Target, a PilZ domain-containing protein from Nitrospirota: MAQFPHTRAYKRFSFHAPLIIGGESHVCEGRLLNLSMDGCSILCDGELALGSRVRVNLLLPDQASSLPIELGRVIWVLGHECGVEFIQLPLHARLRLNRTLRGALIQFLNSRRSRELPEHTVSGL

Starting binder, a 115-residue nanobody: QLQLVESGGGLVQAGGSMRLSCAASRNVDDYLIGWHRQAPGKQRELVAKIDDDGTGYADSVKGRFTISRDNTKNTVYLQMNSLKVEDTAVYYCAASDNGWFFDYWGQGTQVTVSS

The two are predicted to dock like this:
Amino acid sequence: MAQFPHTRAYKRFSFHAPLIIGGESHVCEGRLLNLSMDGCSILCDGELALGSRVRVNLLLPDQASSLPIELGRVIWVLGHECGVEFIQLPLHARLRLNRTLRGALIQFLNSRRSRELPEHTVSGL
Amino acid sequence: QLQLVESGGGLVQAGGSMRLSCAASRNVDDYLIGWHRQAPGKQRELVAKIDDDGTGYADSVKGRFTISRDNTKNTVYLQMNSLKVEDTAVYYCAASDNGWFFDYWGQGTQVTVSS
């Protein structure tokens, strides 16, 4: 199957990992809640201002070095949760991010398909 | 394709209550739903959210606002109590299928709180 089948109502996979996030004046620790190529949602122990510019380092499992988001923007805030849009990543980080997301999708599809039938389509999405 | 329509706004006295409704064109149990507001001259801000893991609120409305949903009617509600003049804004219902970005928006409903 060329494309992974999903309903439009499906959330992306939850993605839980530590992270470091900071603006110009301070750095705080946080936890990744959702991840995509273009953004994430997070929980952090500090308060981030709506519209602020941030740097994010994702501490993804099974990876020896952090994944740097050189520039992001806070696009919504709710207490200690926020949504962050990725504005700038180095090419190597973007490639790592893509591999990470494809791996997570493949693992998700494999776990669901192993319960229903022995089918696994092509490379991920 | 998800369509959202807000209703229930209007004029209310400070200290009063008001209930906003957000009718969705389909079931939204798998979506993150947020109520946002934008007061004149200010940035749009998220004030309440609901998903399958629970609810969340901005500090400015916590204890006064309650988000809920009725899945039999594909409708999300915002109960607003103890309203203050600073709650005056256009309120928007929004939905996210990815948990971090709100792609689907209603047209908004005006809430005006008079002293």

The site lies mainly on target strands, where hydrophobic I75, W76 and L78 sit near acidic E81 and E85 and the stretch from N34 to S41. In the binder's CDR3, W100 lies against that stretch, F101 against target I75 and F102 against target W76. CDR2 residue K49 pairs with target E81, while framework L46 covers target W76 and L78, and framework Q43 meets target L50. Numbering runs sequentially along each chain and follows no antibody scheme. All structures and outcomes here are computed predictions, plausible but not verified by measurement.

Trial 1 examines A58K/G99P. Binder A58, in CDR2, only grazes target L78, and G99, in CDR3, skims target N34, S41 and W76. Predicted binding is diminished, so the starting design remains the current lead. K58 stays peripheral, while P99 presses on target R12, N34, S36, C40 and S41 and makes a backbone hydrogen bond to W76. The binder shifts, and its W100 loses hydrogen bonds to target S36 and W76. Proline may constrain the loop unfavorably, but neither mutation is tested alone.

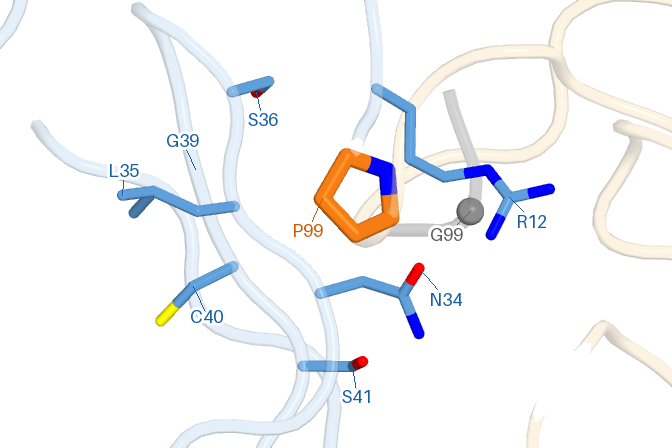
Binder G99P near target R12, N34, S36, C40 and S41, with the old side chain gray, the new one orange and target residues blue. Throughout, dashed lines are the polar contacts of just the one model drawn; the text follows the consensus of the predictions, so the two can differ.

Trial 2 makes F101I at a CDR3 position resting on target I75. The variant is predicted to gain affinity and becomes the current lead. I101 keeps the I75 contact. Elsewhere, binder L32 reaches target W76 and binder D97 forms a salt bridge with target K11, though W100 gives up its hydrogen bonds to target S36 and W76. A smaller hydrophobic side chain may let the neighboring loops settle better.

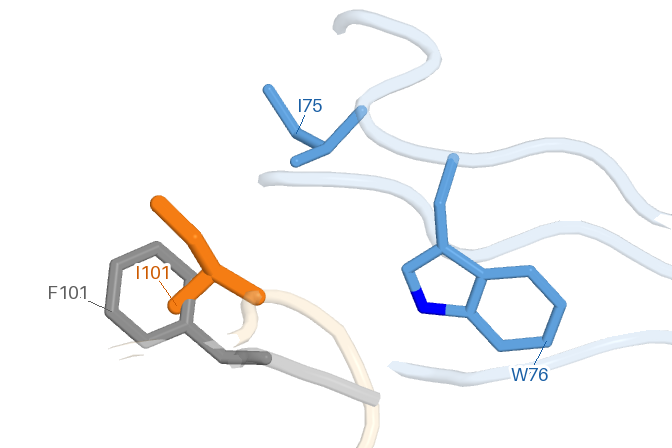
Binder F101I beside target I75 and W76.

Trial 3 is Y31W/N98V. Binder Y31, in CDR1, brushes target T7 and R12, and N98, in CDR3, has a backbone hydrogen bond to target S36. This variant of the current lead is modelled as a far weaker binder and is dropped. W31 remains marginal, V98 lies against target Y10 and K11, and the binder moves, losing its L32 and G99 contacts with target W76. Losing a polar residue near S36 may be the cause, though the tryptophan could contribute.

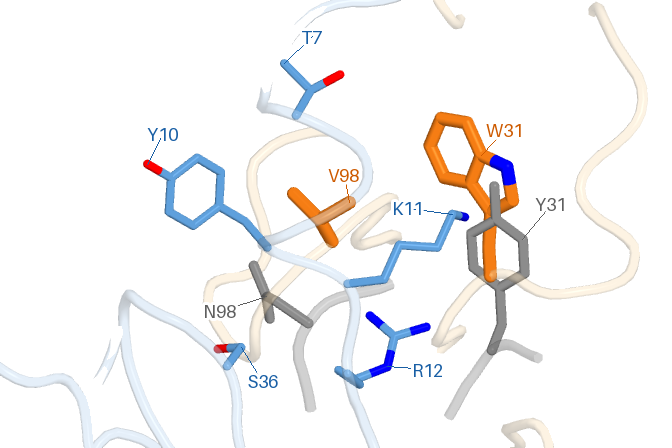
Binder Y31W/N98V with target T7, Y10, K11, R12 and S36.

Trial 4 examines W100I in CDR3, where the tryptophan spans target D38, G39, C40 and E85. Computed binding is enhanced, and W100I joins F101I in the current lead. The binder repositions, with I100 against target N34, L35, G39 and C40 and its backbone hydrogen-bonded to W76. Binder N98 trades its backbone bond to target S36 for another hydrogen bond there, and binder Q43 regains target L50. The compact, branched side chain probably fits these strands more closely than the broad indole ring.

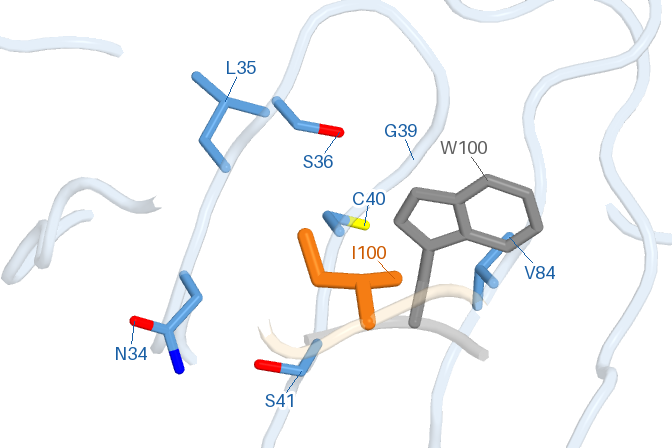
Binder W100I among target N34, L35, S36, G39, C40, S41 and V84.

Trial 5 makes K49N. This CDR2 lysine lies across target W76 and L78 and forms a salt bridge with E81. The variant suffers a large loss of predicted affinity and is discarded. It cannot be placed reliably on the target, so its contacts are unknown. Asparagine lacks both the positive charge and the long hydrocarbon stem that presumably suit this patch.

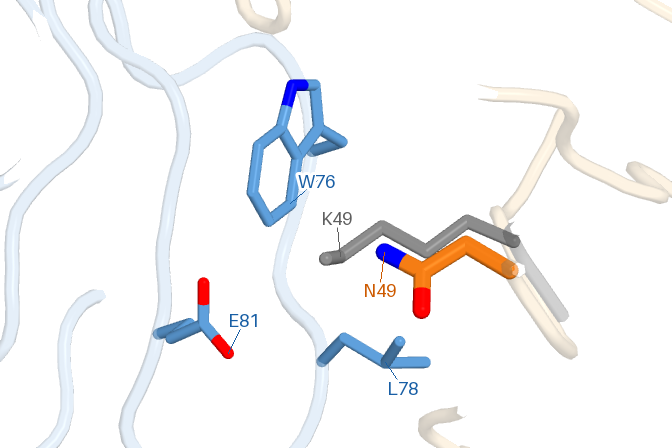
Binder K49N with target W76, L78 and E81.

Trial 6 is D97Q/N98D, both in CDR3. D97 touches target K11 and pairs with its charge, while N98 contacts and hydrogen-bonds to target S36. The variant is expected to be a stronger binder, and both mutations enter the current lead. Q97 still touches K11, without the salt bridge. D98 preserves the S36 bond and also reaches K11. The negative charge may be better placed at 98, between a hydroxyl and a lysine, but the two contributions cannot be separated.

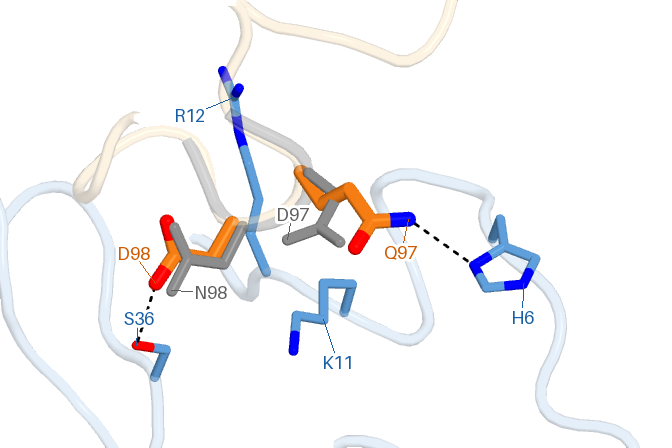
Binder D97Q/N98D near target H6, K11, R12 and S36.

Trial 7 examines G99Y, replacing a glycine in faint contact with target R12 and W76. Predicted binding is essentially unaffected, and the glycine stays. Y99 leans on target R12 and N34, and binder D103 pairs with target R8. However, binder D51, D52 and D53 lose their salt bridges to target R12 and R8, so gains and losses may cancel.

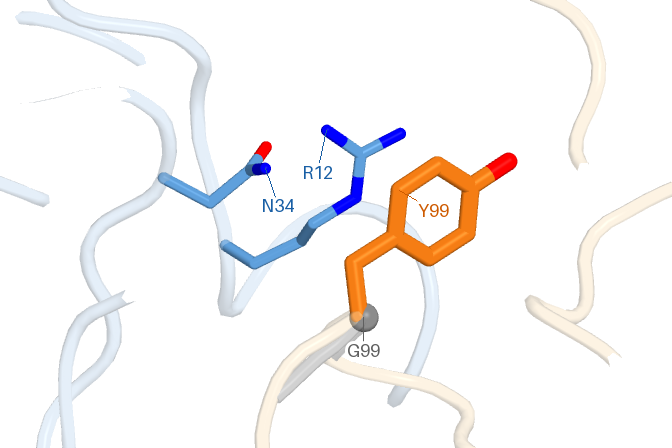
Binder G99Y beside target R12 and N34.

Trial 8 makes I101W, where the isoleucine sits against target D38, I75 and E85. The variant loses modelled affinity and is not kept. W101 retains those neighbors and adds target H6 and R8, but binder D52 and D53 lose their salt bridges to R8, and binder D98 loses its hydrogen bond to target S36. The extra bulk seems to disrupt nearby polar contacts, consistent with isoleucine outperforming phenylalanine here.

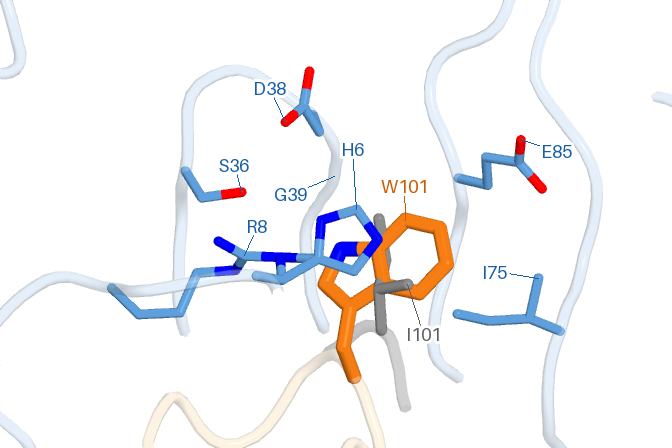
Binder I101W among target H6, R8, D38, I75 and E85.

Trial 9 is D30W/K49H. Binder D30, in CDR1, touches target T7, and K49 engages target W76, L78 and E81. The variant is a weaker binder in the prediction, and the current lead stands. W30 makes a backbone hydrogen bond to target R12, while H49 keeps only L78. Histidine, shorter and mostly uncharged, probably cannot replace the lysine, although D30W may share the blame.

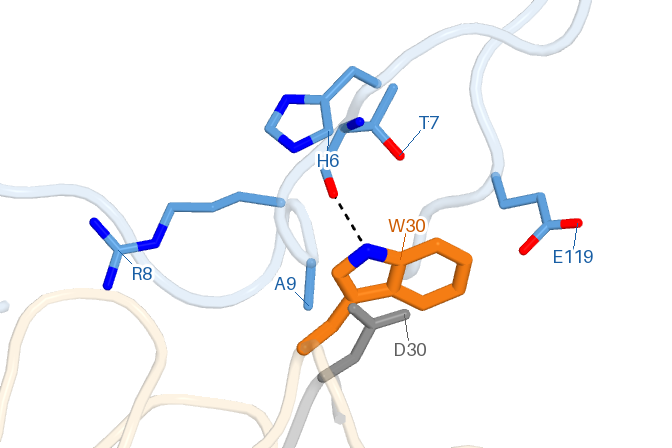
Binder D30W with target H6, T7, R8, A9 and E119.

Trial 10 examines K49I, again replacing the lysine that contacts target W76, L78 and E81. Computed binding is sharply diminished, so K49 is retained. I49 touches only L78, the binder shifts, and its I101 leaves target I75. Hydrophobicity alone appears insufficient at a position where lysine supplies both reach and charge.

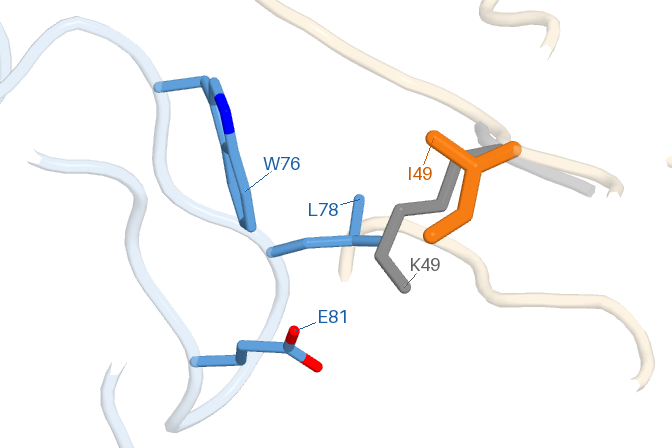
Binder K49I beside target W76, L78 and E81.

Trial 11 makes D53N, at a CDR2 aspartate salt-bridged to target R8. The variant roughly keeps its predicted affinity, and the current lead is unchanged. N53 has no stable target contact, and binder D52 also loses its bridge to R8. These charge pairs seem to contribute little, perhaps because water competes for them.

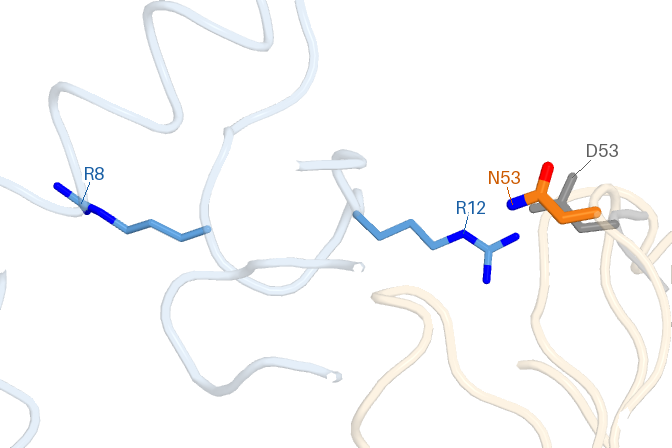
Binder D53N near target R8 and R12.

Trial 12 is Q97R, at the CDR3 glutamine resting on target K11. The variant is modelled as an about equally effective binder and is not adopted. R97 contacts target R8 instead. Binder D52 takes over from D51 in pairing with target R12, and binder D53 loses its R8 bridge. This basic region apparently accepts several comparable arrangements.

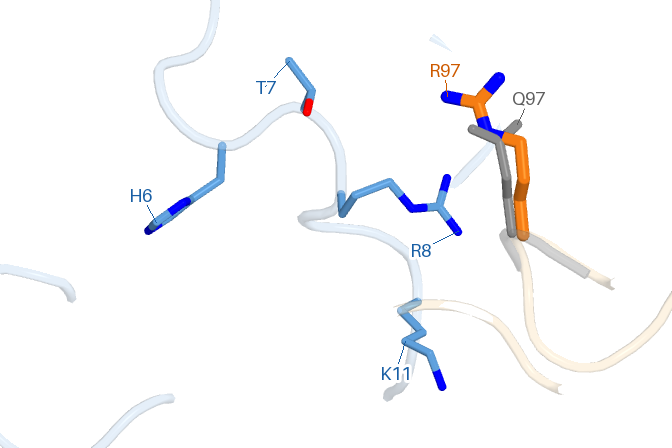
Binder Q97R with target H6, T7, R8 and K11.

Trial 13 examines Y57H/I101D. Binder Y57, in CDR2, grazes target L78, while I101 contacts target D38, I75 and E85. Predicted binding is greatly diminished, and the pair is dropped. H57 stays at the fringe, but D101 puts a negative charge near target E85. The binder moves, making new hydrogen bonds elsewhere while its K49 leaves target W76. Repulsion and lost hydrophobic packing are the likely causes, though Y57H is not tested separately.

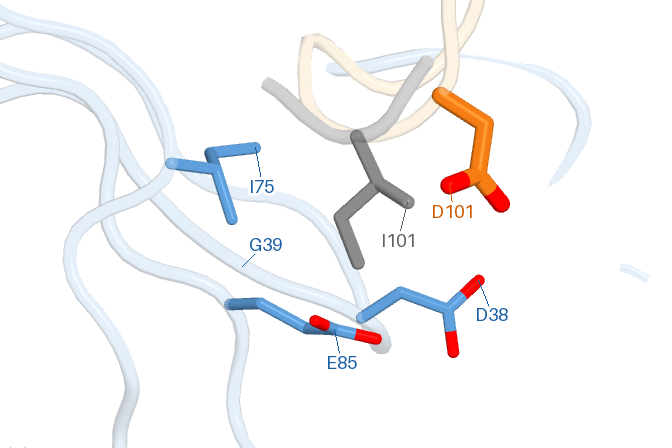
Binder I101D among target D38, G39, I75 and E85.

Trial 14 makes I101N, replacing the same isoleucine against target D38, I75 and E85. The variant is computed to lose much affinity, and I101 stays. N101 scarcely reaches I75 and E85. Despite new contacts elsewhere, binder Q43 leaves target L50 and the salt bridges to target R8 disappear. Since asparagine is neutral, removing the hydrophobic side chain appears costly even without repulsion.

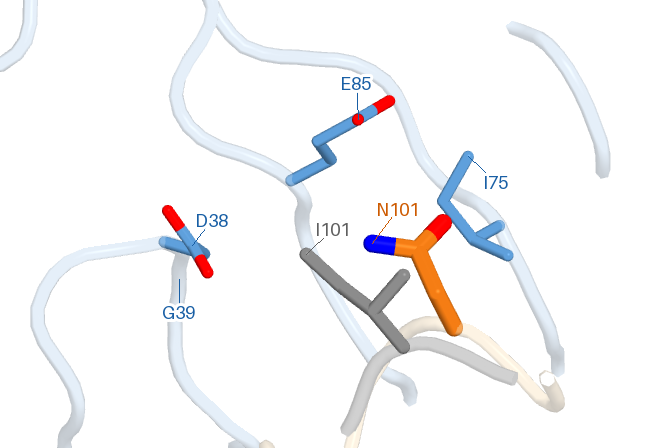
Binder I101N among target D38, G39, I75 and E85.

Trial 15 is K49D/D51Q, both in CDR2. K49 rests on target W76 and L78 and pairs with E81, while D51 pairs with target R12. The variant is expected to be a far weaker binder and is set aside. No dependable bound arrangement emerges. An aspartate at 49 could repel E81, and the loss matches the other replacements of this lysine, but the part played by D51Q is unresolved.

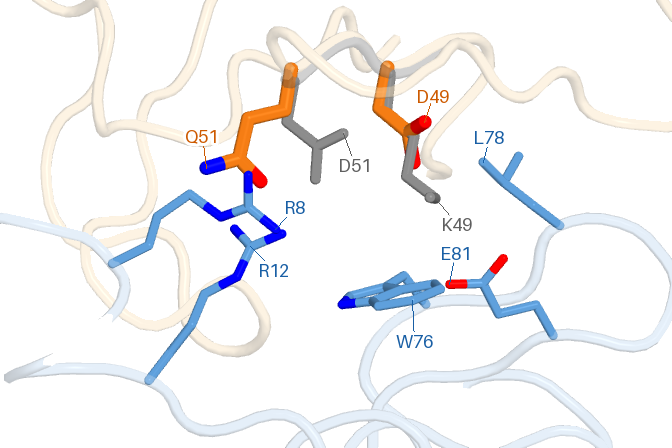
Binder K49D/D51Q laid onto the current lead's pose, with target R8, R12, W76, L78 and E81.

Trial 16 examines Y57F/I100L. Binder Y57 lightly touches target L78, and I100 nestles against target N34, L35, G39 and C40, with a backbone hydrogen bond to W76. Modelled binding is strongly diminished, and neither mutation is kept. In a shifted complex, L100 lacks that bond and contacts target D38, G39, I75, G83, V84 and E85, while binder K49 leaves target W76. Branching close to the backbone may matter at 100, although an effect of Y57F cannot be excluded.

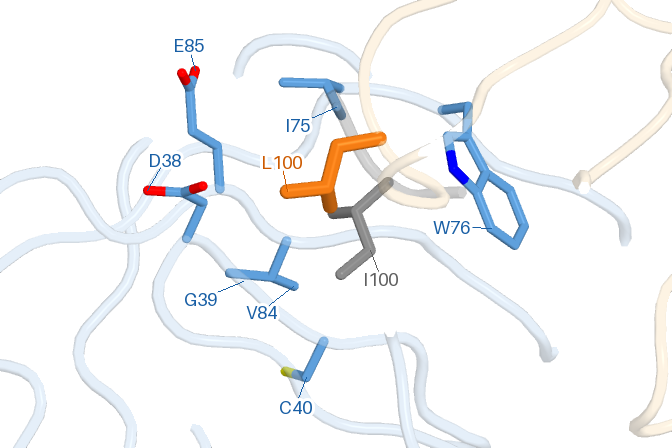
Binder I100L with target D38, G39, C40, I75, W76, V84 and E85.

The best design overall carries D97Q/N98D/W100I/F101I and is predicted to bind far better than the starting nanobody, with a confidently modelled interface.

Final sequence: QLQLVESGGGLVQAGGSMRLSCAASRNVDDYLIGWHRQAPGKQRELVAKIDDDGTGYADSVKGRFTISRDNTKNTVYLQMNSLKVEDTAVYYCAASQDGIIFDYWGQGTQVTVSS

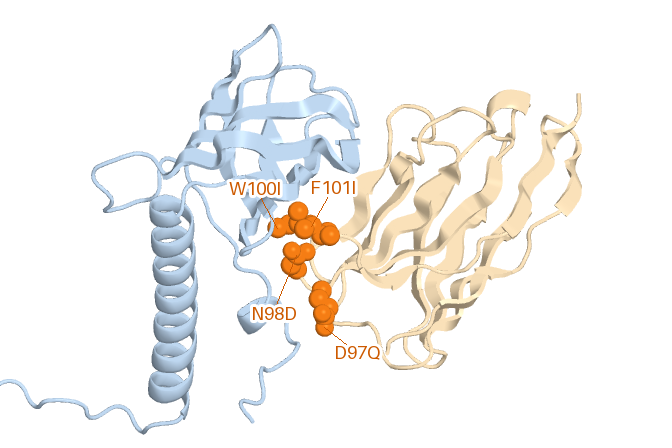
The whole final complex, with the target pale blue, the binder pale orange and side chains that differ from the start as orange spheres.

The predictions favor an interface carried by binder positions 49, 100 and 101. At 49 they favor lysine, long enough to cross target W76 and L78 and charged to pair with E81. At 100 they favor isoleucine, against target N34, L35, G39 and C40, and at 101 a moderately sized hydrophobic side chain, again isoleucine, on target I75. Binder Q97 and D98 are favored as a pair beside target K11 and S36. Binder Q43, L46 and F102 add packing but are untested, and the salt bridges to target R8 look dispensable. The predictions argue against replacing K49, placing large aromatic rings at 100 or 101, or making 101 polar or acidic. Valine at 98, proline at 99 and leucine at 100 also warrant caution, though each appears only alongside another mutation.